Side-chain swaps in a nanobody modelled against a GreA/GreB domain protein

The target was the transcription elongation factor GreA/GreB C-terminal domain-containing protein from Asticcacaulis.

Target sequence: MTYLNTRPGRSAPLPHILIGWDDFETLNRLADAATGDLELAAQYLRRELDRAAVVATMKLNPAVVRLGSVVSYAAGTGAQRTVQLVLPGEADISAGRISILTPVGAALIGLRAGQTITFTTAQGRQQSLEVFGVDQAPPAKA

Starting nanobody (the binder), numbered sequentially along the chain: EVQLVESGGGVVQPGGSLRLSCVASRILSSIYFMAWYRQTPGNQRDWLATISRSGTASYADSVKGRFTVSRDNAKNTVYLQMNSLRPEDTALYYCRDTTGSYWGQGTLVTVSS

All structures and outcomes described here were computed, and none was measured in an assay.

Trial 1. The F33M variant, set against the starting design, was predicted to be a weaker binder of the target. Phe33, in the binder's CDR1, had rested on a patch of strand formed by target Val70, Ser72, Thr82, Gly133, Val134 and Asp135. With methionine there, the complex could not be modelled reliably. Methionine is hydrophobic but narrow and flexible, and it probably covered this patch less well than a flat ring. The swap was dropped.

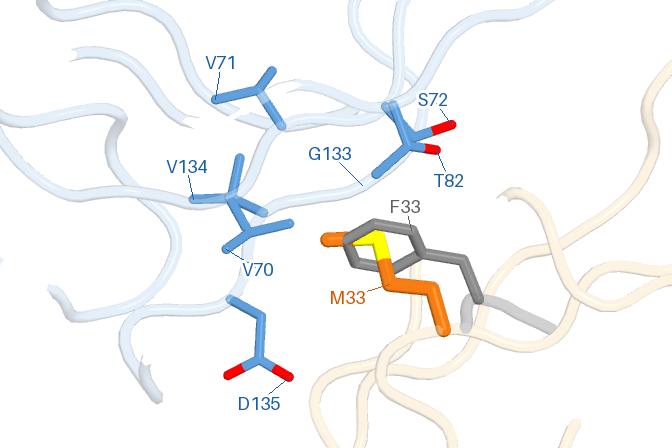
F33M near target Val70, Ser72, Thr82 and Gly133 to Asp135, with the old side chain gray, the new one orange and target residues blue, as in all close-ups. These views use one predicted model apiece and draw its polar contacts as dashes; the text follows the consensus of the predictions, so the two can differ.

Trial 2. With F33W and S58A in place, the target was predicted to be engaged worse than by the starting design. Binder Ser58, in CDR2, had only grazed target Ala113 and Val134, whereas Phe33 had made extensive contact. The variant had no dependable placement on the target. Tryptophan may have been too large for the space that phenylalanine filled, but its effect could not be separated from that of Ala58. Neither swap was kept.

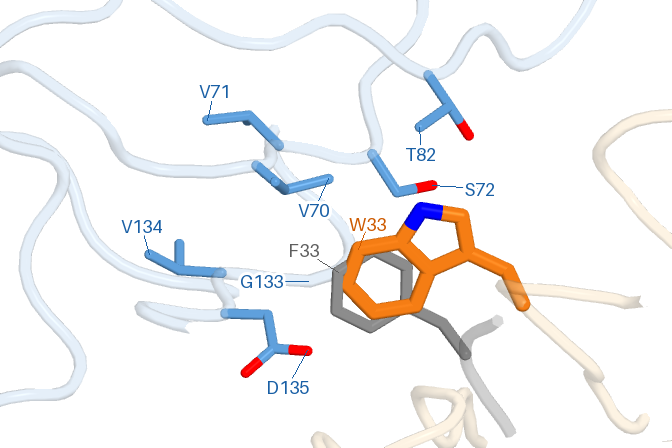
F33W beside target Val70 to Ser72, Thr82 and Gly133 to Asp135.

Trial 3. For S54K versus the starting design, the prediction was that the variant bound more weakly. Ser54, in the binder's CDR2, had formed a hydrogen bond with target Asp135. Lysine might in principle pair with that carboxylate, but the position of the variant on the target remained uncertain. A long, charged side chain may have been hard to fit where a short one had already reached its partner. Serine was retained.

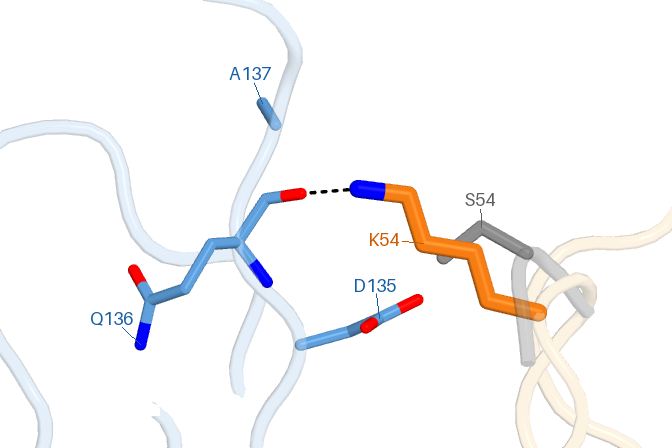
S54K beside target Asp135, Gln136 and Ala137.

Trial 4. After T50V and R53L, both in CDR2, the binder showed a predicted loss in affinity relative to the starting design. Binder Thr50 had been hydrogen-bonded to the backbone of target Phe132, while Arg53 had no persistent contact with the target. No reliable complex emerged for the variant. Valine resembles threonine in shape but lacks its hydroxyl, so loss of that hydrogen bond was a plausible cause, although Leu53 could also have contributed. Both swaps were discarded.

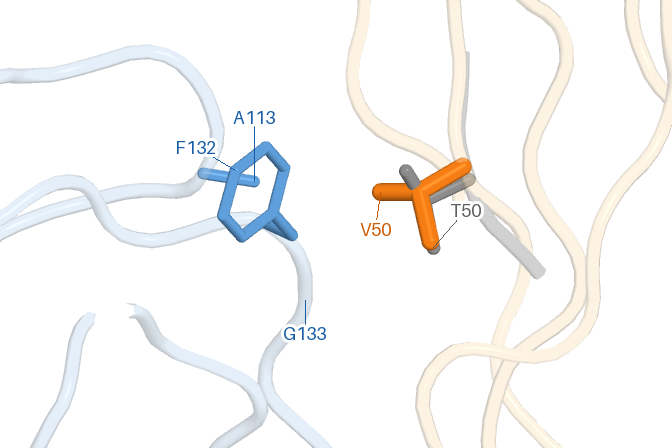
T50V beside target Ala113, Phe132 and Gly133.

Trial 5. F33T was predicted to reduce binding greatly compared with the starting design. The broad contact between binder Phe33 and the target strands gave way to a model too uncertain to interpret. Threonine is short and partly polar, and it presumably could not span the surface from target Val70 to Val134. The larger penalty than with methionine suggested that nonpolar area mattered here. Phe33 stayed.

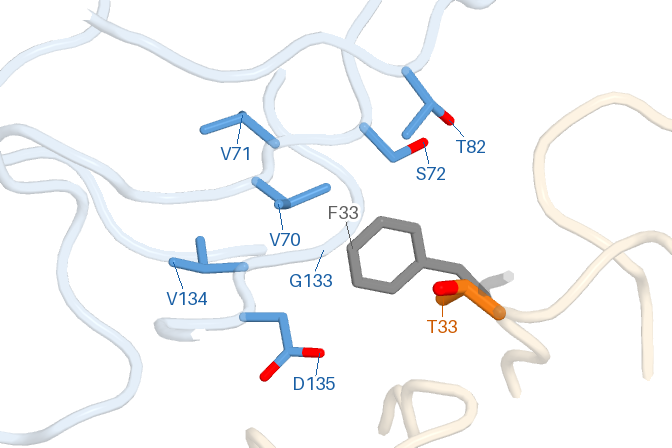
F33T, laid onto the earlier design's pose, with target Val70 to Ser72, Thr82 and Gly133 to Asp135.

Trial 6. Swapping in S54G left the nanobody, by prediction, about as good a binder as the starting design. The hydrogen bond from binder Ser54 to target Asp135 disappeared, and glycine made no lasting contact in its place. That bond therefore seemed dispensable, perhaps because binder Ser52 also served Asp135 in the starting design. It also implied that the lysine in trial 3 had cost more through what it added than through what it removed. With no gain, the swap was not adopted.

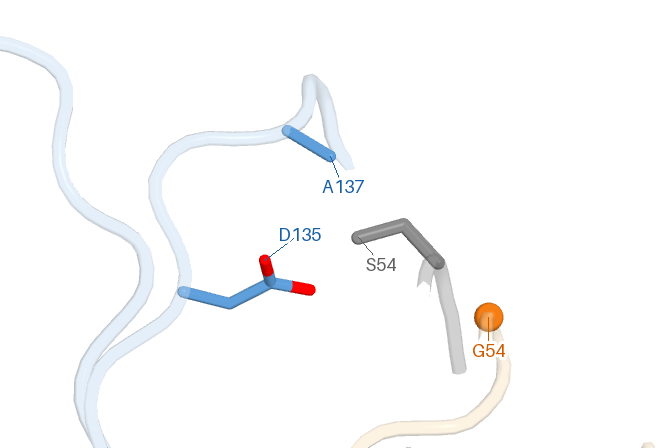
S54G beside target Asp135 and Ala137.

Trial 7. The T98L variant, set against the starting design, was predicted to be a much stronger binder. Thr98, in the binder's CDR3, had made only glancing contact with target Ser72 and Gln80. Leucine instead lay against target Phe132, and binder Thr50 also came to rest on that residue. The longer, nonpolar side chain probably buried aromatic surface that threonine could not reach. This variant became the best design so far.

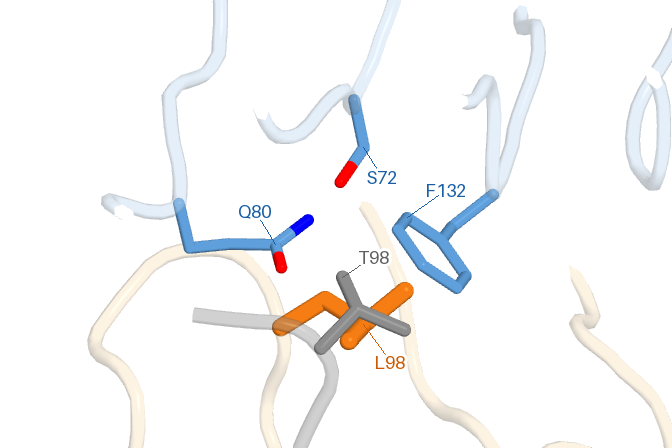
T98L beside target Ser72, Gln80 and Phe132.

Trial 8. With F33T and S58N in place, the target was predicted to be engaged far worse than by the best design so far. Binder Phe33 had covered its usual patch, now including target Val71, and Ser58 had merely brushed target Ala63 and Ala113. The variant could not be placed with confidence. F33T alone had caused a large loss in trial 5, so it was the likely cause again, and neither Asn58 nor the inherited Leu98 made up for it. Both new swaps were dropped.

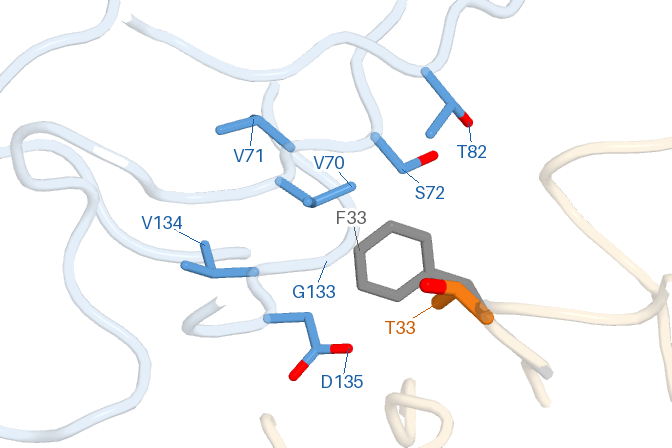
F33T, laid onto the earlier design's pose, with target Val70 to Ser72, Thr82 and Gly133 to Asp135.

Trial 9. For S54R versus the best design so far, the prediction was weaker binding. Binder Ser54 gave up its hydrogen bond to target Asp135, and the arginine only skimmed Asp135 and Gln136 without forming a salt bridge. Since glycine had been tolerated, the missing bond was unlikely to explain the loss. As with lysine, the long, charged side chain seemed a poor fit despite the opposite charge nearby. Serine again remained.

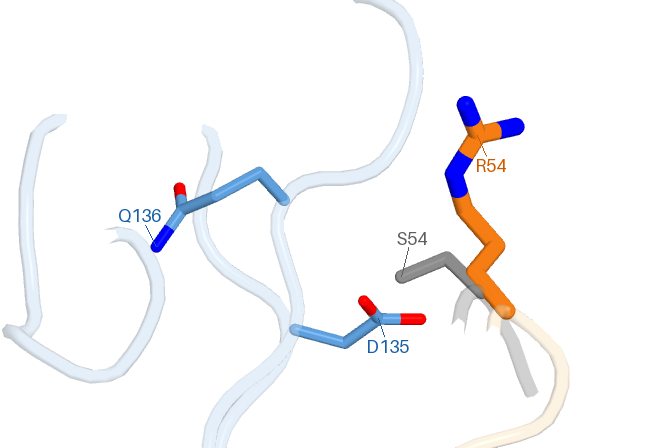
S54R beside target Asp135 and Gln136.

Trial 10. After T56I, the binder showed a predicted gain in affinity over the best design so far. Thr56, in the binder's CDR2, had leaned on target Ala63 alone. Isoleucine kept that contact and extended it to target Pro62, Asp135 and Gln136. Proline and alanine offer nonpolar surface, which probably suited a larger hydrophobic side chain. A close approach between binder Lys64 and target Arg112, both positively charged, also vanished and may have added to the gain. T56I was carried forward with T98L.

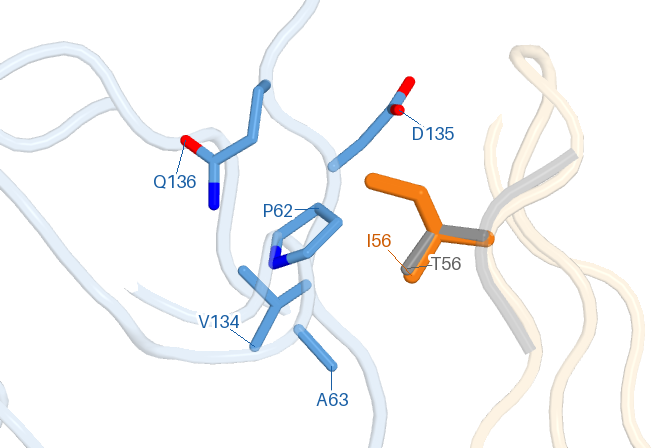
T56I beside target Pro62, Ala63 and Val134 to Gln136.

Trial 11. Y32E was predicted to reduce binding sharply relative to the best design so far. Tyr32, in the binder's CDR1, had lain against target Val70, Asp135 and Pro139 and formed a hydrogen bond with the backbone of Ala137. Glutamate still met Val70 and Asp135 and bonded to the backbone of Ala140 instead, but it lost Pro139 and brought a negative charge close to Asp135. The backbone of binder Arg53 gained a hydrogen bond to Asp135. Lost packing and charge repulsion may together have outweighed the new bonds. The swap was not kept.

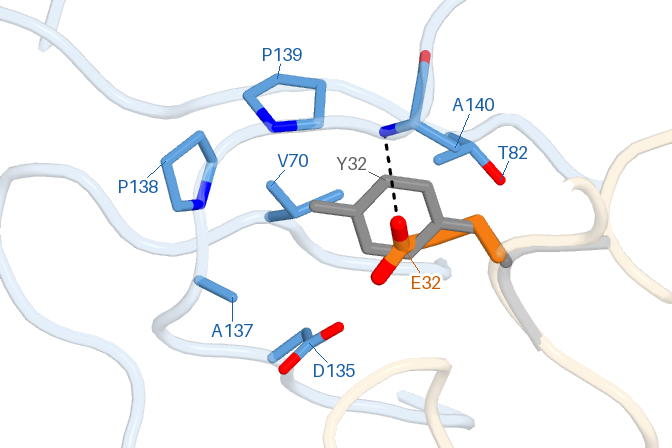
Y32E beside target Val70, Thr82, Asp135 and Ala137 to Ala140.

Trial 12. Swapping in Y32D and T99D left the nanobody a stronger predicted binder than the best design so far. Binder Asp32 shared the nearness of Glu32 to target Asp135 and its bond to the Ala140 backbone, and the Arg53 backbone bond appeared again, so these features did not explain the opposite outcomes. Unlike glutamate, the shorter aspartate nestled against target Thr82, Pro139 and Ala140 as well as Val70. In CDR3, binder Thr99 had scarcely reached Thr82, whereas Asp99 formed a hydrogen bond with it. The gain could have come from either swap or from both, and the pair joined the best design so far.

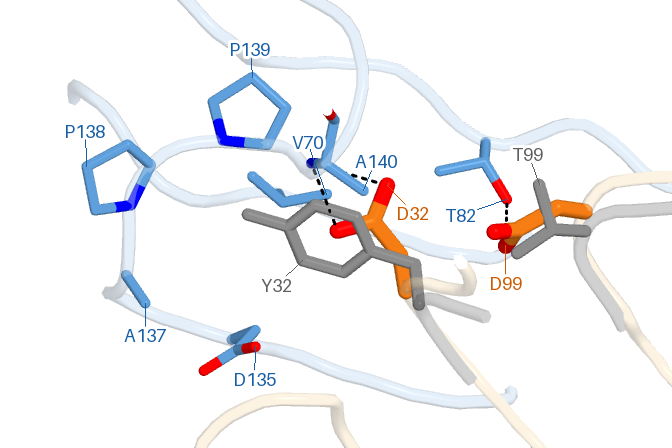
Y32D and T99D with target Val70, Thr82, Asp135 and Ala137 to Ala140.

Trial 13. The S54D variant, set against the best design so far, was predicted to be a much weaker binder. Binder Ser54 had been hydrogen-bonded to target Asp135 through both its side chain and its backbone. With aspartate, no trustworthy complex was obtained. The swap would have put a carboxylate directly beside Asp135, with binder Asp32 already close by, so repulsion was the likely cause. It was discarded.

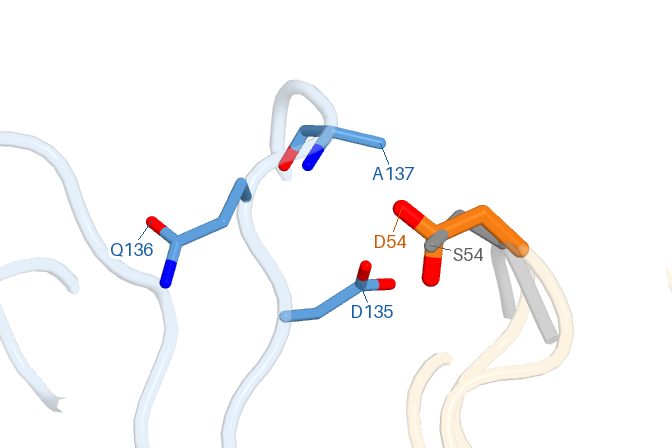
S54D, laid onto the earlier design's pose, with target Asp135, Gln136 and Ala137.

Trial 14. With F33M and L98G in place, the target was predicted to be engaged worse than by the best design so far. Binder Met33 retained target Val70 to Ser72, Gly133 and Val134 but lost Thr82 and Asp135. Binder Leu98, which by this stage rested on target Gln80, gave way to a glycine that made only faint contact with Ser72 and Gln80 to Thr82. Elsewhere, binder Tyr37 gained a hydrogen bond to Gln80, Asp99 drew closer to Thr82, and Asp32 no longer lay near the charge of Asp135. These gains apparently did not offset the thinner packing, to which either swap could have contributed. Neither was kept.

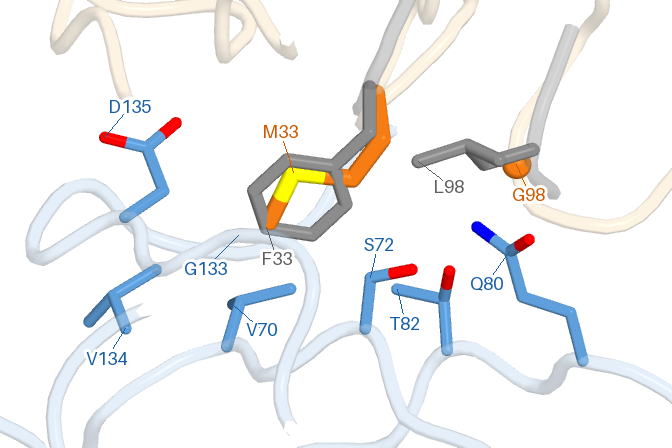
F33M and L98G with target Val70, Ser72, Gln80, Thr82 and Gly133 to Asp135.

Trial 15. For D32Y with L98A versus the best design so far, the prediction was far weaker binding. The restored binder Tyr32 lay against target Val70, Asp135 and Pro139 and bonded to the backbone of Ala137 and Pro138, but gave up Thr82 and Ala140. Binder Ala98 only grazed target Ser72 and Gln80, much as threonine once had. Binder Tyr37 again bonded to Gln80, while the like-charge approach of binder Lys64 to target Arg112 returned. Trial 7 made the loss of leucine a likely contributor, but the share due to Tyr32 was unresolved. Both swaps were dropped.

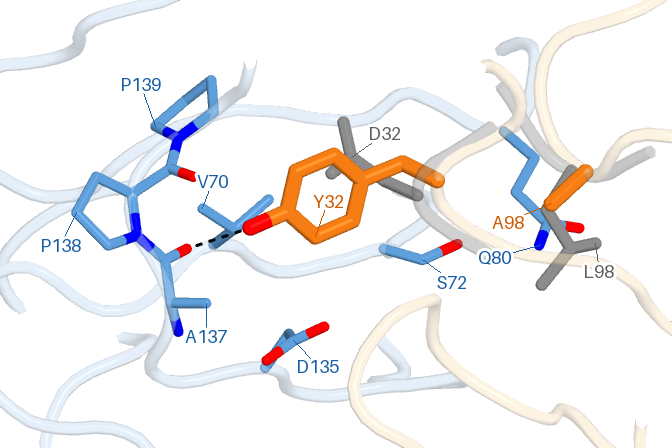
D32Y and L98A with target Val70, Ser72, Gln80, Asp135 and Ala137 to Pro139.

Trial 16. After F33N, the binder showed a large predicted loss in affinity relative to the best design so far. Binder Phe33 had spanned target Val70 to Ser72, Thr82 and Gly133 to Asp135, and without it the binding mode was again uncertain. Asparagine, like threonine, is small and polar, and was probably unable to cover this valine-lined surface. Phenylalanine was retained.

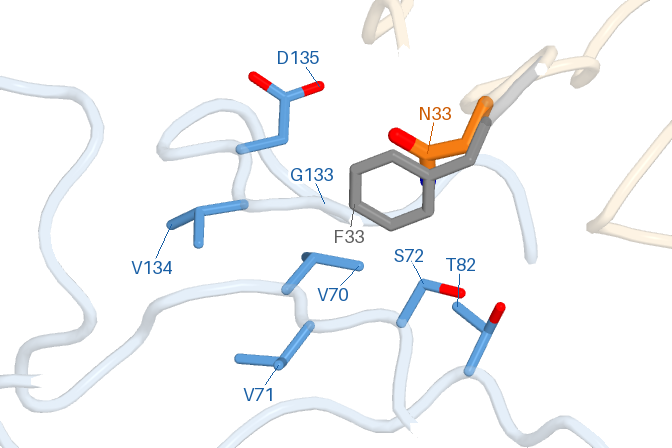
F33N, laid onto the earlier design's pose, with target Val70 to Ser72, Thr82 and Gly133 to Asp135.

The best design overall was that of trial 12, carrying Y32D, T56I, T98L and T99D. It was predicted to bind far better than the starting nanobody, and its interface was modelled with confidence.

Final sequence: EVQLVESGGGVVQPGGSLRLSCVASRILSSIDFMAWYRQTPGNQRDWLATISRSGIASYADSVKGRFTVSRDNAKNTVYLQMNSLRPEDTALYYCRDLDGSYWGQGTLVTVSS

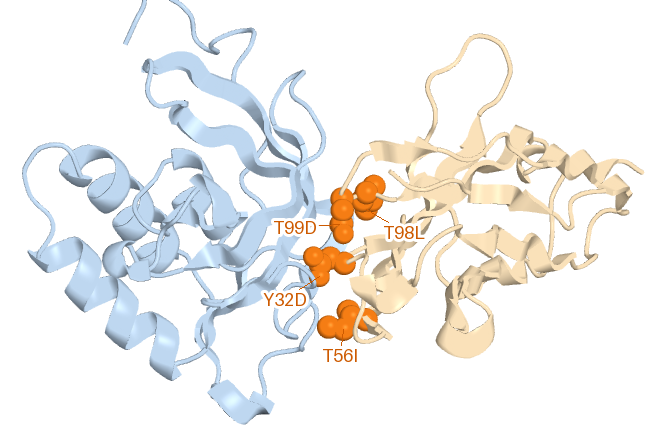
The whole final complex, with the target pale blue, the binder pale orange and side chains that differ from the start shown as orange spheres.

The predictions favored a binder that covered the target's strands with well-fitted nonpolar side chains. Phenylalanine at binder position 33 was central, and every variant lacking it fared worse, most severely with a small polar replacement. Leucine at 98, near target Phe132 or Gln80, and isoleucine at 56, against target Pro62 and Ala63, each improved on threonine. Framework Trp47 of the binder also covered target Ala113, Gly114 and Phe132, although it was never varied.

Around this packing, the models favored short polar side chains. Binder Thr50 bonded to the backbone of target Phe132, and Ser52, Ser54 and the Arg53 backbone bonded to target Asp135. Position 54 did best when small and uncharged, as serine or glycine. Asp32 and Asp99, near target Thr82, were supported only as a pair. The predictions argued against lysine, arginine or aspartate at 54, glutamate at 32 and a small residue at 98, and gave no support to adding a positive charge simply because Asp135 lay nearby.